Engineer: The target is the addiction module toxin RelE from an unclassified Methanosphaera: MYRTTFKEGFLEDTKKIKDKKSQENLKKKIEEIATILEFSPNHFKPLKKPLQGYSRVHVNDSFVLIFRVYSDDKTVDFVKYAHHDEAY

The starting nanobody, numbered sequentially along its chain, is: EVQLVESGGGLVQAGESLRLSCAASGSIFGISEWGWYRQPPGKQREGVAAILGKGRTLYAESVKGRFAISKANAKNTVYLQMNSLRPEDTAVYYCKVGILLRKYWGQGTQVTVSS

Predicted structure:
């Protein structure tokens, strides 16, 4: 079972979300990622430099969710939620 | 605040079928995921099948083609059809529901497949 963890910067990012729908969509995406990893640990491709080792998915249209998978510990660590223009 | 009641487990011979059911009750508004997990003797709990929020299904490689997950929304019930059972499918099977980041588990039902 994959444990989810959240970096302080990610939590600060989520506090900026003002509408309930966007908050719910983010939570649904986090849930989905953790569940997919239980069935397919290599499902999410790691990024290249400068974010080597991290993965990303789109959420809420123009935003990205950046996370890191630690397969040995069965942990997924969520590190950033940002508009795609600002995350790259 | 969410209760899950599993049923349908038992002792069967290899090659036979079982159908598991899991009924959800309580504060069940907003269920976003359904899942079946199992814990074989002496091993960690592992995923068997899941239905994600948009209806996409996931299966463990070891059960693909033999097991089928389905749900009946009107009954708040998820099913696991288990065909061509093998002794290695012997485990306690658990139902899980997700409501966003909250997870709820059933008590488990024993499935034993004898050779």

Analyst: Every structure and binding effect discussed here is computed, not measured.

Engineer: In the binder's CDR2, R56 grazes target I36 and H43, and Y59 grazes F39. If we make R56→F and Y59→W, do we lose affinity?

Analyst: Yes, predicted affinity falls sharply. No reliable pose emerges, and either aromatic replacement could be responsible.

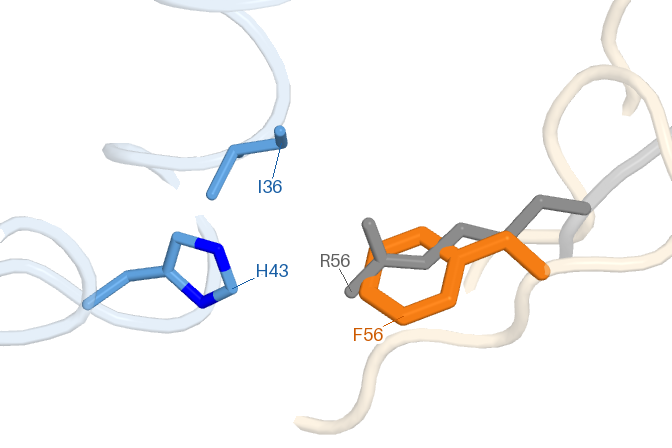
R56→F near target I36 and H43, with the old side chain gray, the new one orange and target residues blue. In every panel, a dashed line is a polar contact in that particular model; a bond that most other predictions lack is treated as absent in the text.

Engineer: Binder I99, in CDR3, brushes target E31. Should I99→Y with R56→L be considered a gain-of-binding variant?

Analyst: No, predicted binding is about neutral, so we keep the starting design. L56 has no lasting contact, and binder Y99 and L101 form backbone hydrogen bonds to E31, with no net benefit.

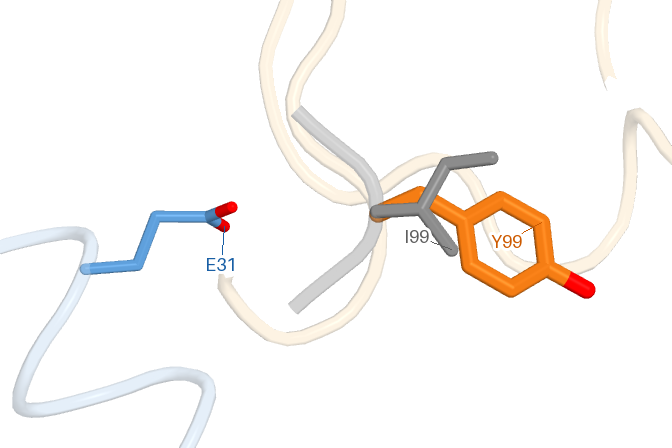
I99→Y near target E31.

Engineer: Binder L58, in CDR2, rests on target T35, I36 and F39, and L101, in CDR3, on K27 and I30. Is L58→M with L101→P predicted to bind more strongly?

Analyst: No, it appears weaker. M58 misses T35 and P101 loses steady contact, although binder L100 reaches E31. Both changes plausibly cost hydrophobic packing.

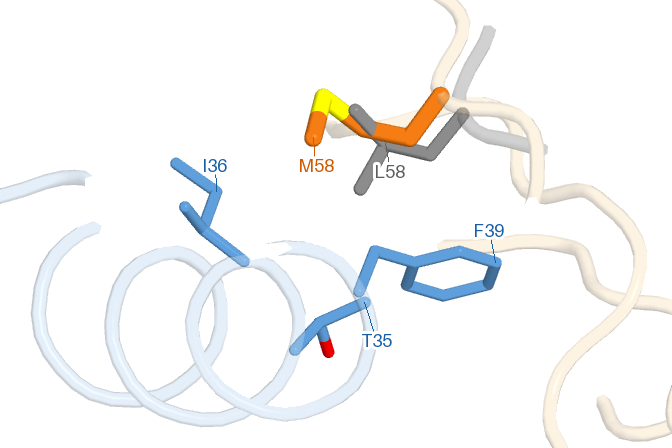
L58→M near target T35, I36 and F39.

Engineer: Binder S32, in CDR1, hydrogen-bonds to target E31. Could S32→L cost some grip?

Analyst: Yes, the modelled grip loosens greatly, leaving no dependable pose. Leucine cannot make that bond and is probably too bulky and greasy here.

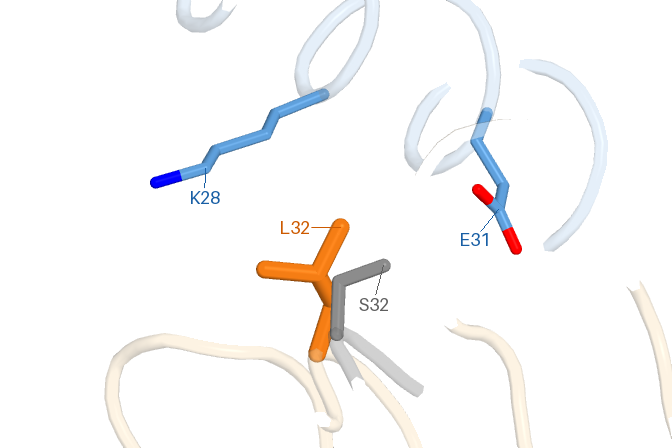
S32→L near target K28 and E31.

Engineer: Binder A50, in CDR2, sits against target F39, and L100, in CDR3, against K27 and K28. Do A50→Q and L100→W lower affinity?

Analyst: Yes, predicted affinity drops steeply and the pose is uncertain. Both add bulk at existing contacts, so either might crowd the interface.

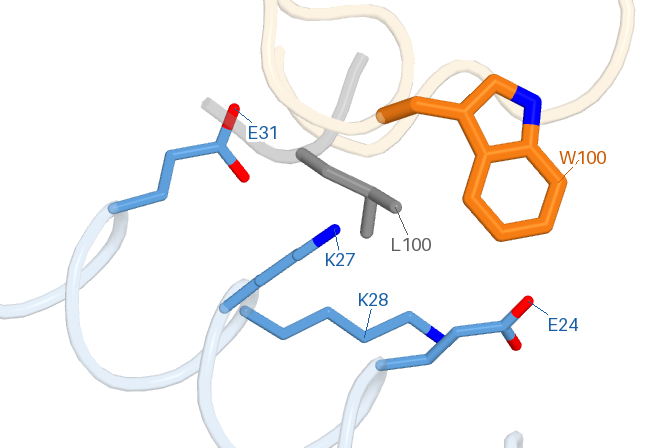
L100→W near target E24, K27, K28 and E31, with the variant laid onto the earlier pose.

Engineer: Does L58→Y alone, replacing the leucine on target T35, I36 and F39, count as a gain of binding?

Analyst: No, it loses much of its predicted binding. Y58 keeps I36 and F39 but not T35. Binder L100 leaves target K27, while K103 meets target M1, suggesting that the larger ring shifts the binder.

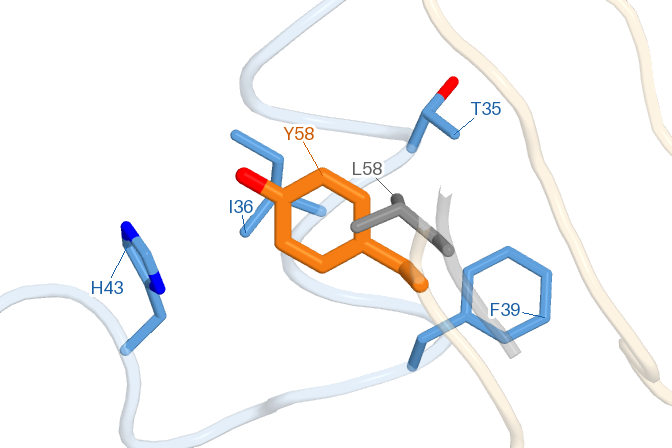
L58→Y near target T35, I36, F39 and H43.

Engineer: Binder G53, in CDR2, has no stable target contact. Is G53→S predicted to bind more strongly?

Analyst: Yes, it appears stronger and becomes the best design so far. Serine only skims target K28 and E32, which explains little, though replacing glycine may steady the loop.

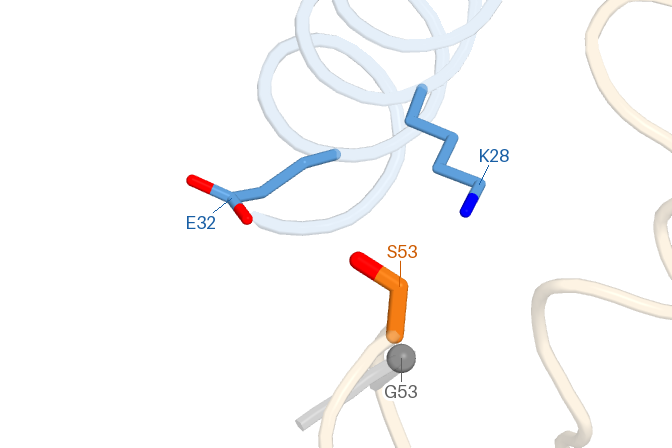
G53→S near target K28 and E32.

Engineer: With S53 in place, could L58→Y, again over target T35, I36 and F39, weaken the grip?

Analyst: Yes, the computed grip is far looser. Y58 again misses T35. Contacts appear at target E24, K28 and E31, but binder E33 loses its hydrogen bond to E32's backbone, and binder K96 its salt bridge with E38. The ring still seems a poor fit.

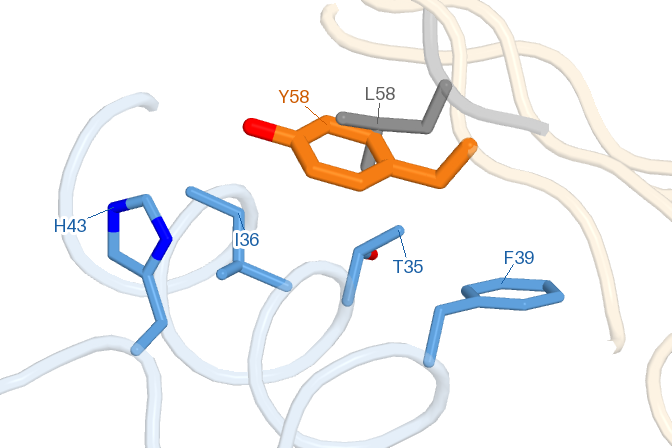
L58→Y near target T35, I36, F39 and H43.

Engineer: Binder T57, in CDR2, makes no steady contact, while L100 lies on target K27 and K28. If we make T57→A and L100→R, do we lose affinity?

Analyst: Yes, a large loss is predicted. Neither new residue holds the target, and binder L101 trades target I30 for E31. Arginine beside lysines is suspect, but this pair cannot settle that.

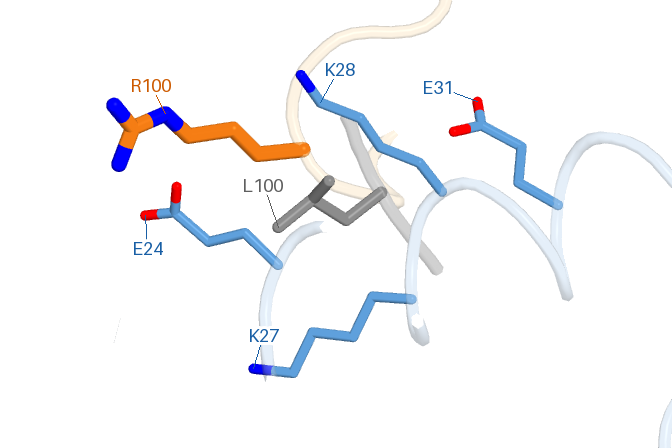
L100→R near target E24, K27, K28 and E31.

Engineer: Is L100→R by itself, at that K27 and K28 contact, a gain-of-binding variant?

Analyst: No, predicted binding falls heavily even without T57→A. R100 makes no lasting contact, though L101 gains E31. Leucine probably packs on the lysines' hydrocarbon stems, whereas their charged tips repel arginine.

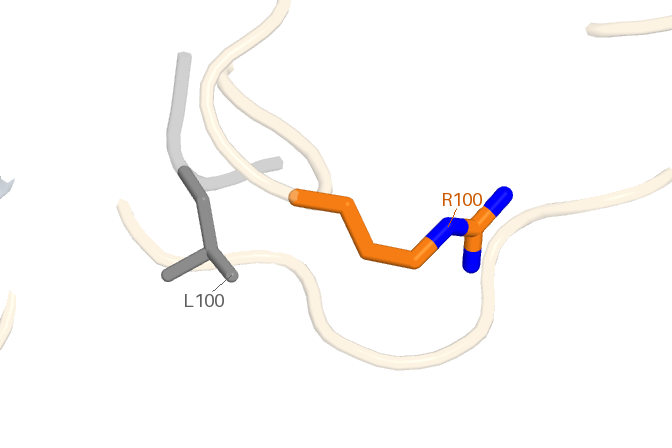
L100→R, with the old binder laid onto the new pose and no target residue close enough to draw.

Engineer: Binder S32 hydrogen-bonds to target E31, which I99 brushes. Is S32→D with I99→H predicted to bind more strongly?

Analyst: Yes, it appears stronger, and both mutations join S53 in the best design so far. D32 packs against target K28 and E31, perhaps favored by K28's positive charge despite E31's negative one. Binder H99 and L101 make backbone hydrogen bonds to E31, L100 reaches E24, and K96 reaches M1. Neither mutation can take sole credit.

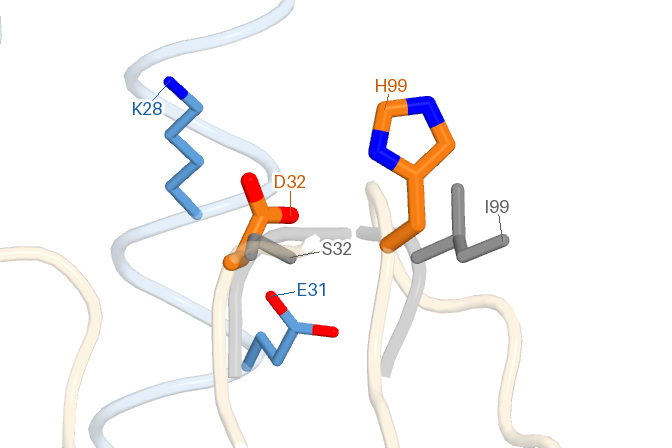
S32→D and I99→H near target K28 and E31.

Engineer: Binder L52, in CDR2, covers target E32, T35 and I36, and L100 now covers E24, K27 and K28. Could L52→Q with L100→K cost grip?

Analyst: Yes, the predicted grip slackens badly, with no trustworthy pose. Both replace hydrophobic contacts with polar groups, and lysine may be repelled as arginine seemed to be.

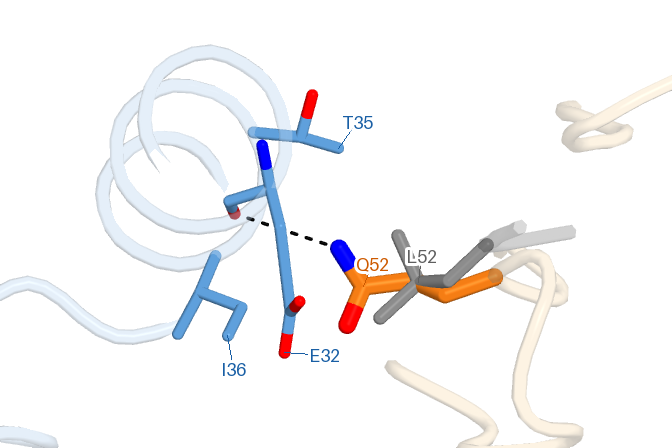
L52→Q near target E32, T35 and I36.

Engineer: Binder A50 and L58 both touch target F39, and L58 also touches T35 and I36. Do we lose affinity with A50→L and L58→M?

Analyst: Yes, predicted affinity plunges and the pose is unresolved. Both remain hydrophobic, so shape may be the problem, though their effects cannot be separated.

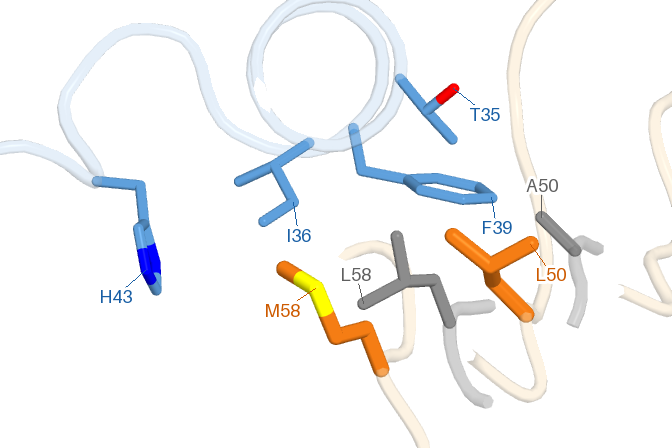
L58→M and A50→L near target T35, I36, F39 and H43.

Engineer: Binder D32 lies against target K28 and the like-charged E31. Should D32→Q be considered a gain of binding?

Analyst: No, computed binding is far weaker. Q32 touches only K28, and binder Y37 and K96 lose their bonds to target E38. Removing the repulsion evidently isn't enough, and a short polar side chain probably fits better.

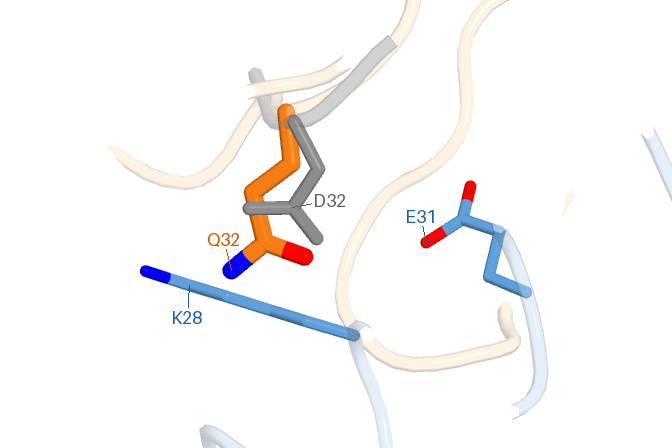
D32→Q near target K28 and E31.

Engineer: Binder S53 now skims target E32, and G98, in CDR3, skims E31. Is S53→Y with G98→S predicted to bind more strongly?

Analyst: Yes, it appears stronger, making this the best design so far. Y53 packs on target K28 and E32, and S98 on E31. Binder K96 moves its salt bridge from E38 to E31, binder K103 also pairs with E31, and D32 withdraws from it. Fuller packing and better charge pairing may both help, but neither mutation is isolated.

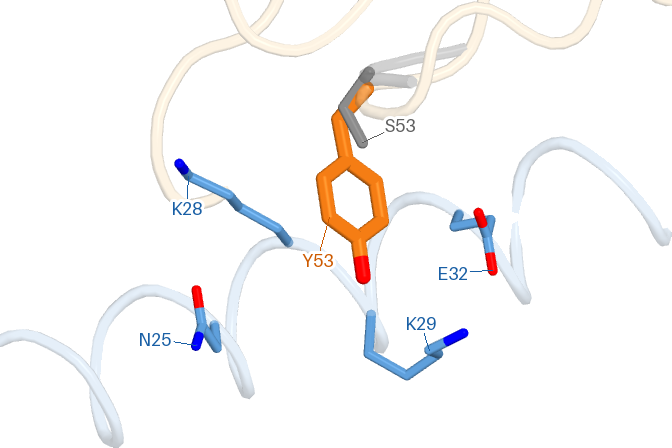
S53→Y near target N25, K28, K29 and E32.

Engineer: Binder S98 rests on target E31. Could S98→N loosen the grip?

Analyst: No, the modelled grip stays about the same, and we keep serine. N98 also packs on E31. Binder K96 returns to E38, L101 leaves E31, and D32 swaps its salt bridge with K28 for proximity to E31. Either small, neutral polar residue seems tolerated.

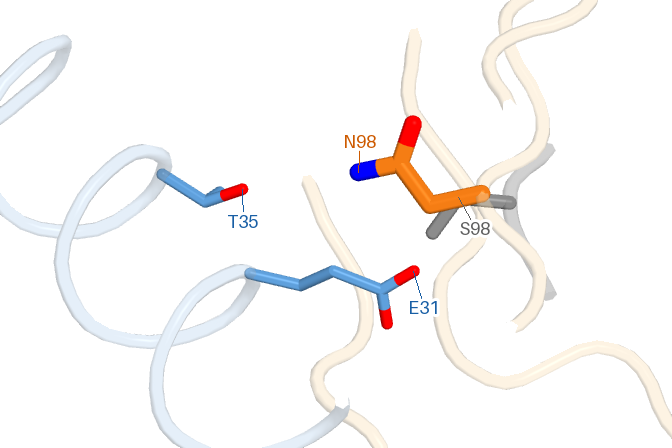
S98→N near target E31 and T35.

Engineer: Binder L58 still contacts target T35, I36 and F39, and L100 contacts E24, K27 and K28. If we combine L58→Y and L100→R, does affinity fall?

Analyst: Yes, steeply in the prediction, with no credible pose. Each was damaging alone, and the mutations adopted since do not rescue the pair.

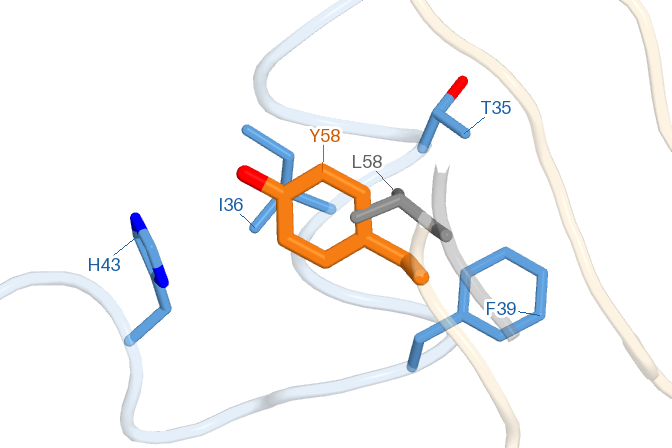
L58→Y near target T35, I36, F39 and H43.

Engineer: Binder Y53 lies on target K28 and E32, and S98 on E31. Is Y53→L with S98→D a gain-of-binding variant?

Analyst: No, predicted binding suffers greatly and no pose is convincing. Aspartate may repel E31, and leucine lacks tyrosine's flat face and hydroxyl. Either could matter.

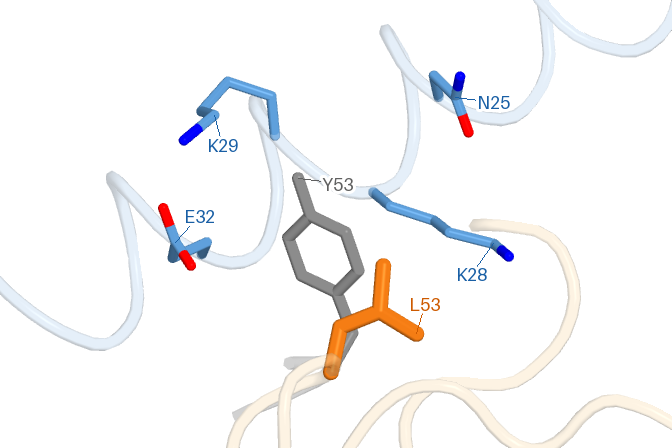
Y53→L near target N25, K28, K29 and E32, with the variant laid onto the earlier pose.

Engineer: Binder D32 forms a salt bridge with target K28, and L58 packs on T35, I36 and F39. Is D32→Y with L58→G predicted to bind more strongly?

Analyst: No, it appears far weaker, without a reliable pose. Tyrosine gives up the charge pair and glycine the packing side chain, so both may contribute.

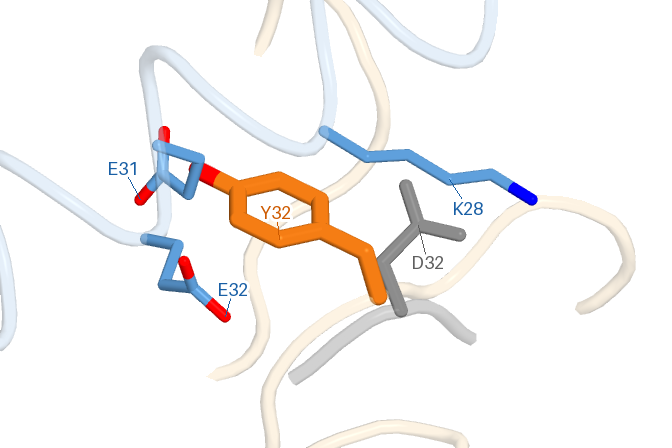
D32→Y near target K28, E31 and E32, with the variant laid onto the earlier pose.

Engineer: Which design is best overall?

Analyst: The one carrying S32→D, G53→Y, G98→S and I99→H, with a confident modelled interface and far better predicted binding than the start: EVQLVESGGGLVQAGESLRLSCAASGSIFGIDEWGWYRQPPGKQREGVAAILYKGRTLYAESVKGRFAISKANAKNTVYLQMNSLRPEDTAVYYCKVSHLLRKYWGQGTQVTVSS

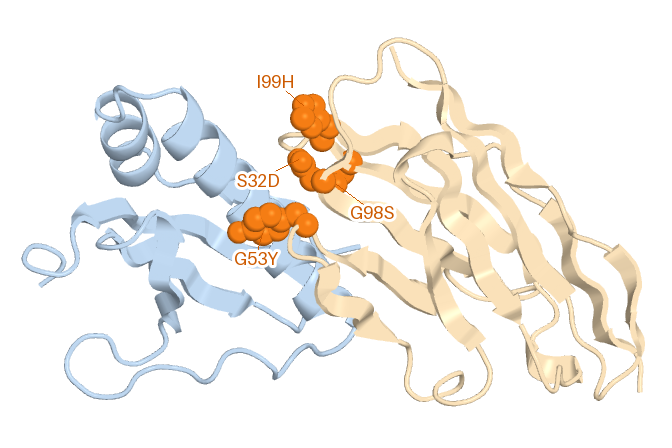
The final complex, with the target pale blue, the binder pale orange and the changed side chains as orange spheres.

Engineer: What does this target want from a binder?

Analyst: The predictions favor hydrophobic packing along its helical face: binder L52 and L58 over target T35 and I36, L58 and the small A50 against F39, and L100 and L101 around K27. The evidence is clearest for leucine at 58 and 100. Binder Y37, K96 and W105 cover target M1, and binder E33 hydrogen-bonds to T35 and E32's backbone.

Near target K28, they favor a short polar residue at binder 32 and tyrosine at 53. Around target E31, they favor binder K96 and K103 and a small neutral polar residue at 98. H99 is retained, though its own contribution is unclear.

They argue against long or bulky side chains at binder 32, tyrosine at 58 and positive charge at 100. Enlarging A50, making L52 polar, putting proline at 101 and putting an acid at 98 also look risky, but those appear only alongside other mutations.